The starting design is a 90-residue minibinder against 7,8-dihydroneopterin aldolase from Actinomycetota. All structures and binding outcomes described here are computed, not measured.

Target sequence: MSGVADRIALTGLRARGFHGVFPEERRDGQDFVTDVVVHLDVAPAAATDDLSLTVNYAEVAGAVLEVVTGEPVDLIETVAERIARSVLDSQPVAAAVDVTVHKPGAPIEADFADVAVTVSRSRP

Starting design: RIEELRRQAREVAEALKGGGKAARRAAKEFIREMIRAVPELSPEELRELREINDEVNRATFAALGATPEEVAEFVELFHEFWRRIREAEQ

Predicted complex (target, then binder):
Amino acid sequence: MSGVADRIALTGLRARGFHGVFPEERRDGQDFVTDVVVHLDVAPAAATDDLSLTVNYAEVAGAVLEVVTGEPVDLIETVAERIARSVLDSQPVAAAVDVTVHKPGAPIEADFADVAVTVSRSRP
Amino acid sequence: RIEELRRQAREVAEALKGGGKAARRAAKEFIREMIRAVPELSPEELRELREINDEVNRATFAALGATPEEVAEFVELFHEFWRRIREAEQ
Repeated sequence: MSGVADRIALTGLRARGFHGVFPEERRDGQDFVTDVVVHLDVAPAAATDDLSLTVNYAEVAGAVLEVVTGEPVDLIETVAERIARSVLDSQPVAAAVDVTVHKPGAPIEADFADVAVTVSRSRP
Repeated sequence: RIEELRRQAREVAEALKGGGKAARRAAKEFIREMIRAVPELSPEELRELREINDEVNRATFAALGATPEEVAEFVELFHEFWRRIREAEQ
């Protein structure tokens, strides 16, 4: 696909939202934790020390916050998809993006730490 | 009344593009006004208010010039907005 080997990661961005289908989620909301990995070639930015040639991770954080605090949806797959699209639309240097959305407080108790979905998207 | 909220939202969103602490303070006050308006609005007006909130939400996070504390305040305000919308639609 893209052939790029480098990546920039934003990890652990926490915000509350009402996404989900369970009554507790819809009534009370919960924390969502988002990881974003942007795939790109960092060499041009590194060679020239030029901020405009790399990812603006403040804008990526904004894209995550906008979706998570926005209108509720049923599936974290939808949340992740919307974040991925927003990142690709706003970050022209990005060849592809992986978005992982976690529900650490999901109303399911078990011996696992988390429920999460990862969406991987690239430019058409 | 929904017409006035829509006009105010456009002003707030435009001010946020310029940045600055005053614009962010005005945005927080406007979100609180939207929250207070929820129980007074018809179902049709609530649909419009959701669109208004989308505009403000997008403008708020389009340029993160705010401190971590201020970001948390916005997150909490939008969370409260949706809580009120959910209550009104029950």

The binder sits on the target mainly through helices 3 and 4. On helix 3, F61 lies against target G62, L65 and E66, N57 hydrogen-bonds to target T69, and R50 and R58 form salt bridges with target E71 and E66, respectively. On helix 4, H79, W82 and R83 gather around target F18. Two like-charge pairs lie close together: binder D54 with target E71, and binder R86 with target R26.

Each round makes substitutions in the parent sequence, the best binder so far, and is judged against it.

## Round 1: F61->Y

Predicted binding after F61->Y is much weaker. Tyrosine meets the same target residues as phenylalanine, G62, L65 and E66, so the contacts do not explain the loss. The added hydroxyl may be costly to bury against this target helix.

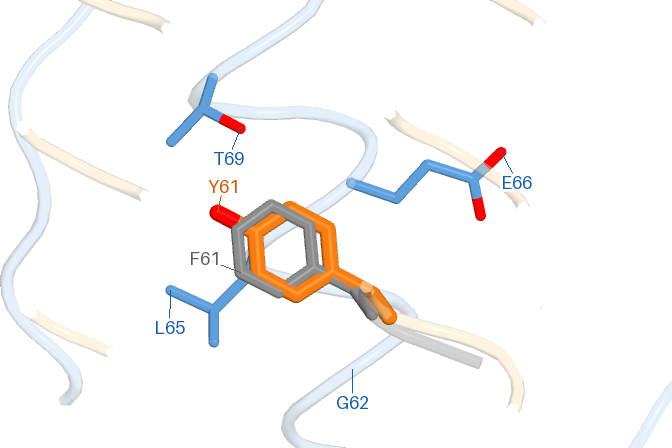
F61->Y beside target G62, L65, E66 and T69, with the old side chain gray, the new one orange and target residues blue. Here and below, any dashes link polar atoms that lie close in one sampled model; a bond that most other predictions lack is treated as absent in the text.

## Round 2: R86->I

For R86->I, predicted affinity improves over the parent sequence. On helix 4, arginine touches target R26 and P72, whereas isoleucine rests against target R26 and F18. The gain plausibly comes from removing charge repulsion and placing a hydrophobic group beside an aromatic ring. The substitution is carried forward.

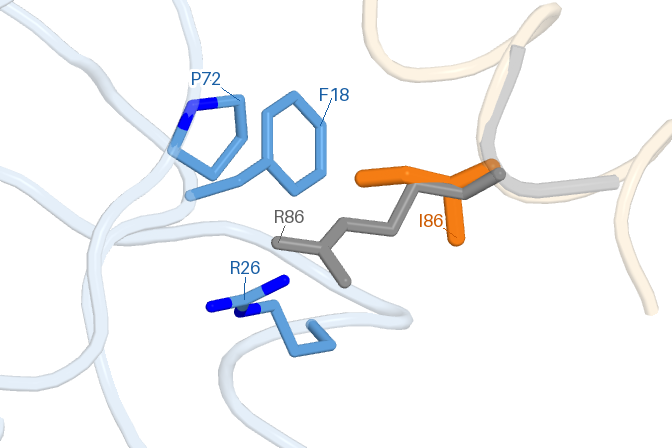
R86->I with target F18, R26 and P72.

## Round 3: V75->A

According to the prediction, the V75->A variant binds about as well as the parent sequence, which is retained. This helix 4 valine contacts target A15 and T69, while alanine only grazes T69. Binder H79 gains contact with target G17, and binder W82 loses its hydrogen bond to the target T69 backbone. These changes may be minor or may offset each other.

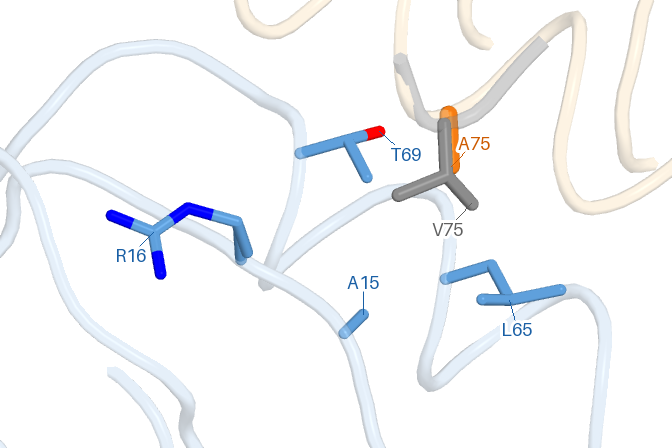
V75->A with target A15, R16, L65 and T69.

## Round 4: L64->M

In this model, L64->M appears to leave binding about the same. The loop leucine has no persistent target contact in the parent sequence, and methionine only brushes target N56 and A58, suggesting a peripheral position. Leucine stays.

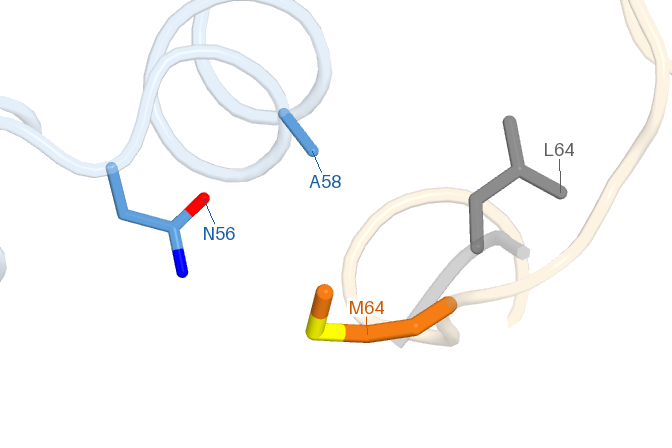
L64->M near target N56 and A58.

## Round 5: F61->E and I86->V

The variant with F61->E and I86->V is predicted to be severely impaired. It cannot be placed reliably on the target, so its contacts are unknown. Replacing a ring with a negative charge beside target E66 is a plausible cause, but the shorter side chain at binder position 86 may also contribute.

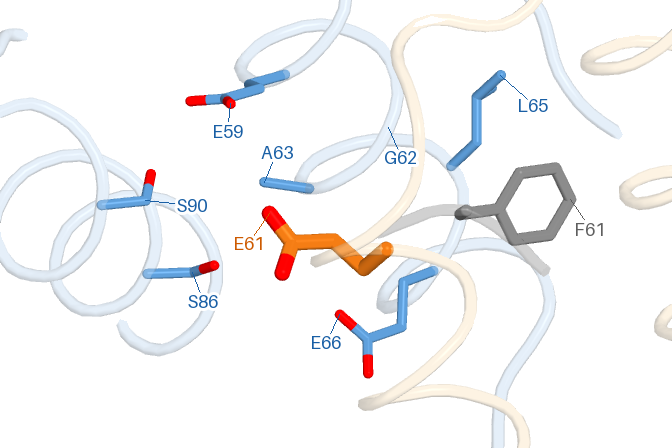
F61->E with target residues including G62, L65 and E66.

## Round 6: R58->L and F61->M

For R58->L with F61->M, the computed call is much worse. Leucine still touches target E66 but cannot form arginine's salt bridge. Methionine keeps the ring's three partners and adds target T69, while binder N57 gains a hydrogen bond to the target E66 backbone. A flexible chain may replace a flat ring poorly, although neither substitution is isolated.

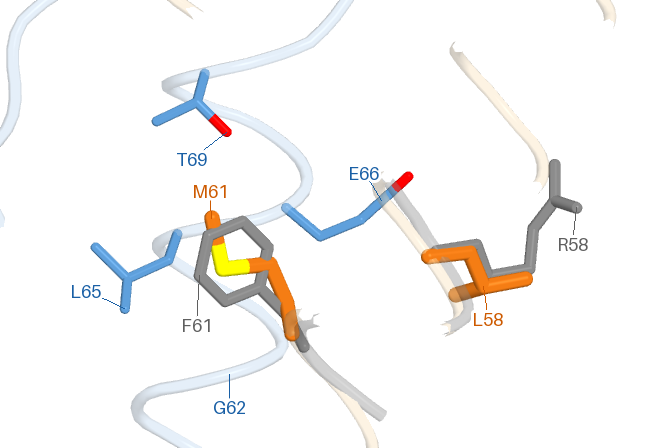
F61->M and R58->L with target G62, L65, E66 and T69.

## Round 7: V75->L and I86->V

Modelled binding after V75->L and I86->V is far weaker. Leucine keeps contact with target A15 but loses T69. Valine at position 86 no longer reaches target F18 and only skims R26 and R27. Poorer packing at either helix 4 site could be responsible.

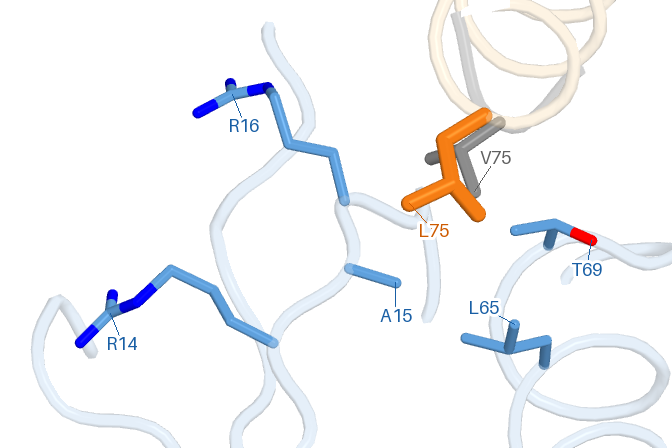
V75->L with target R14, A15, R16, L65 and T69.

## Round 8: R50->K and D54->A

With R50->K and D54->A, both on helix 3, computed affinity rises above that of the parent sequence. Lysine gives up arginine's salt bridge and scarcely reaches target E71, while binder H79 gains contact with target G17. Neither aspartate nor alanine at position 54 makes a lasting target contact here.

Because D54 lies near target E71 in the starting design, removing its charge may ease repulsion, but the contacts do not settle which substitution helps. Both are carried forward.

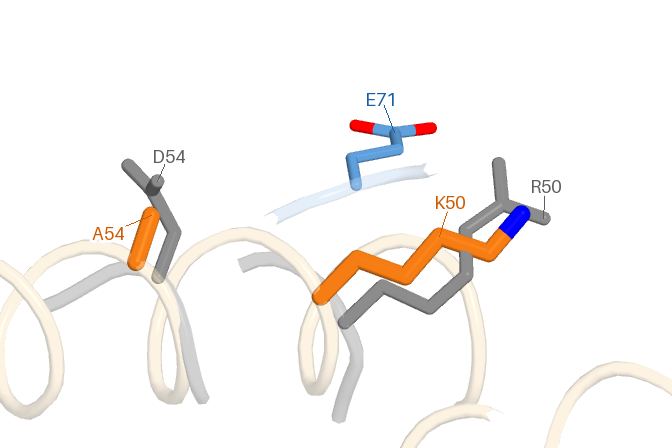
R50->K and D54->A with target E71.

## Round 9: L64->S and W82->N

According to the prediction, the variant with L64->S and W82->N binds far worse than the parent sequence, and its placement is uncertain. In the parent sequence, L64 touches only target A58. W82 spans target F18, G70, E71 and P72 and hydrogen-bonds to the backbone of T69 and G70. Asparagine is too small to cover that surface, making it the likelier, though unproven, cause.

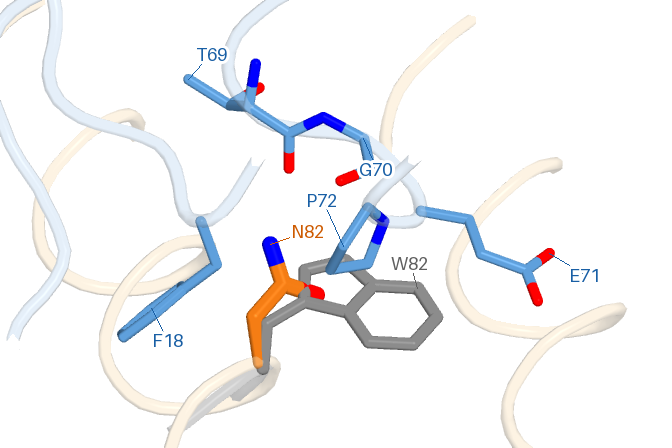
W82->N, with the variant superimposed on the earlier design's pose, beside target F18 and T69 to P72.

## Round 10: N57->H

In this model, N57->H appears to weaken binding. Histidine preserves the contact with target E66 and the hydrogen bond to T69, and adds a hydrogen bond to the E66 backbone. However, binder H79 loses its hydrogen bond to target R16 and its contact with G17, and binder W82 loses its bond to the target T69 backbone. A larger residue on helix 3 may unsettle helix 4.

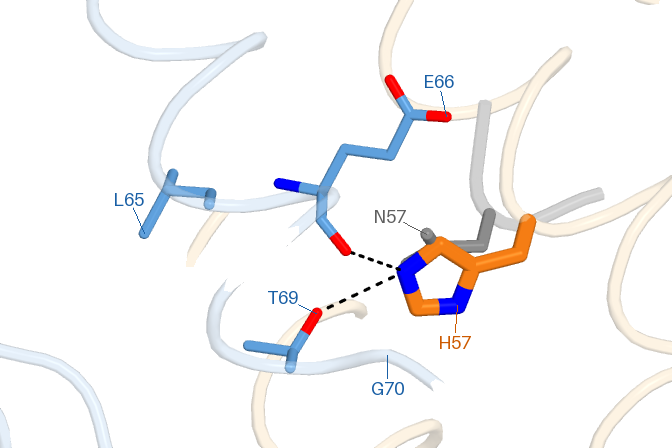
N57->H with target L65, E66, T69 and G70.

## Round 11: R58->F and F78->L

The variant with R58->F and F78->L is expected to be strongly impaired. Phenylalanine at position 58 forfeits the salt bridge and most contact with target E66, while leucine on helix 4 meets target T69 more fully than F78 does. Binder I86 gains target P72, but binder N57 loses its hydrogen bond to target T69, and binder F61 loses target G62. Either substitution might disturb the seating of helix 3.

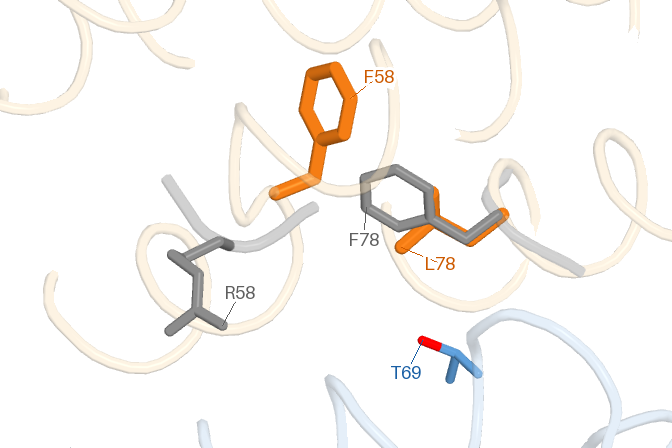
R58->F and F78->L near target T69, with the old binder superimposed on the new pose.

## Round 12: R58->D and F61->S

For R58->D with F61->S, the predicted result is far worse. Aspartate turns the salt bridge with target E66 into a like-charge pair, and serine retains only target G62 of the ring's partners. Binder H79 also loses its hydrogen bond to target R16. Repulsion and lost packing probably outweigh new contacts made by binder N57 and F78.

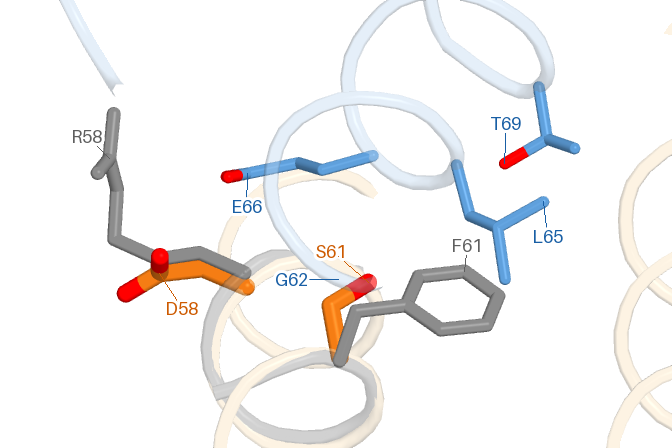
F61->S and R58->D with target G62, L65, E66 and T69.

## Round 13: F61->L

Computed binding after F61->L is much weaker. Leucine holds target L65 and E66 but loses G62, and binder H79 loses target G17. Glycine leaves the target helix backbone exposed, and a flat ring probably covers it better than a branched chain. Hydrophobicity alone appears insufficient.

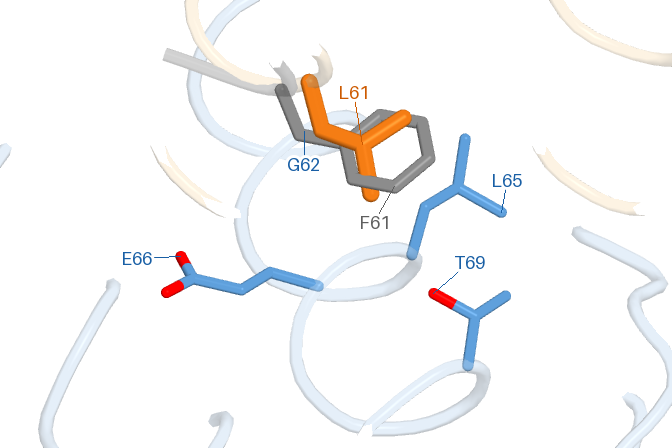
F61->L with target G62, L65, E66 and T69.

## Round 14: R58->A

For R58->A, predicted affinity shows no clear departure from the parent sequence, so arginine stays. Alanine loses the salt bridge and nearly all contact with target E66, suggesting that this ion pair contributes little. Its loss alone is therefore unlikely to explain rounds 6, 11 and 12.

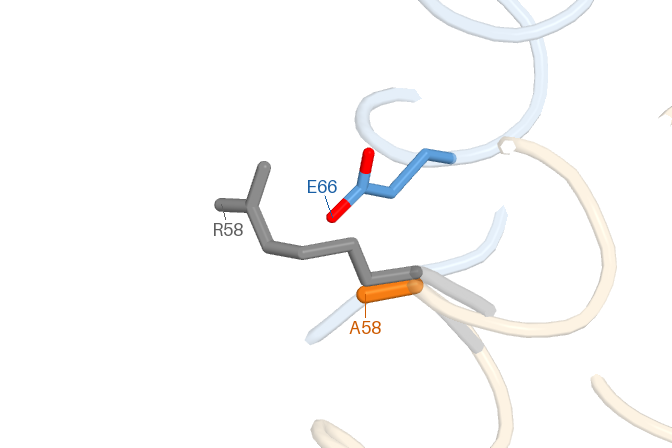
R58->A with target E66.

## Round 15: F61->R and F78->Y

According to the prediction, the variant with F61->R and F78->Y binds much worse than the parent sequence. Arginine contacts target G62 and A63, forms a salt bridge with E66 and hydrogen-bonds to target S86, but leaves L65. Tyrosine increases contact with target T69. The new polar contacts may not repay the lost hydrophobic packing, although the two effects cannot be separated.

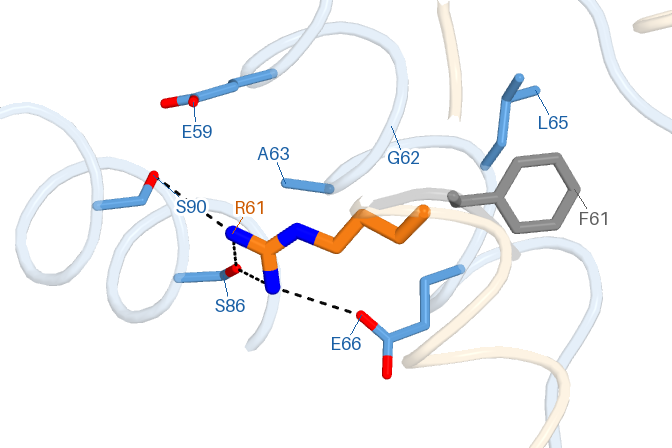
F61->R with target residues including G62, A63, L65, E66 and S86.

## Round 16: I86->R

In this model, the reversion I86->R appears to leave the binder worse at binding. Arginine touches target R26 but not F18, and binder H79 loses target G17. As in round 2, an uncharged side chain that reaches F18 seems preferable, and isoleucine stays.

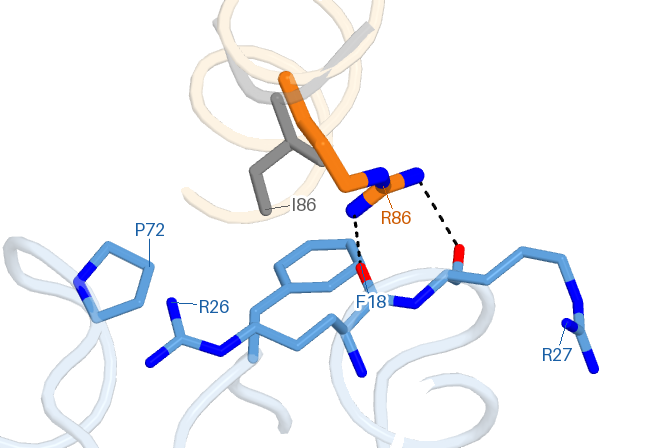
I86->R with target F18, R26, R27 and P72.

## The resulting design

The best design carries R50->K, D54->A and R86->I. It is predicted to bind far better than the starting design, and its interface is modelled with confidence.

Final sequence: RIEELRRQAREVAEALKGGGKAARRAAKEFIREMIRAVPELSPEELRELKEINAEVNRATFAALGATPEEVAEFVELFHEFWRRIIEAEQ

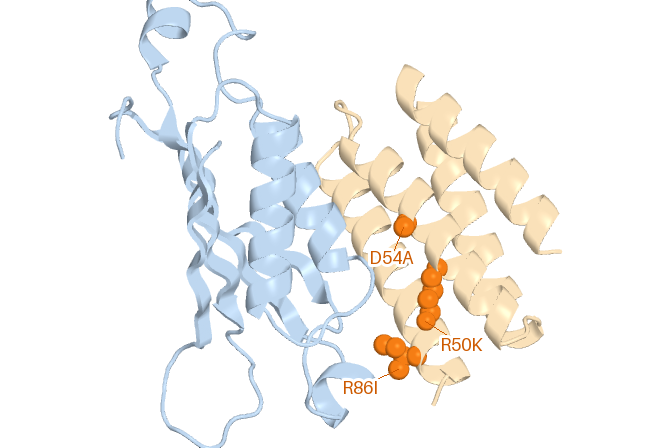
The final complex, with the target pale blue, the binder pale orange and side chains that differ from the start as orange spheres.

The predictions favor phenylalanine at binder position 61, against target G62, L65 and E66. Every variant replacing it fares far worse, including tyrosine or leucine alone. They also favor isoleucine at position 86, beside target F18 and R26, and asparagine over histidine at position 57. Binder W82 appears to anchor the target loop from G70 to P72, although it is changed only in a pair. Binder H79 and R83 also contact target F18 but are untested.

Binder positions 58 and 75 each tolerate alanine, and position 64 tolerates methionine. The predictions argue against a positive charge facing target R26 and, less certainly, negative charges near target E66 or E71. Overall, they favor preserving aromatic and hydrophobic packing over adding hydrogen bonds or salt bridges.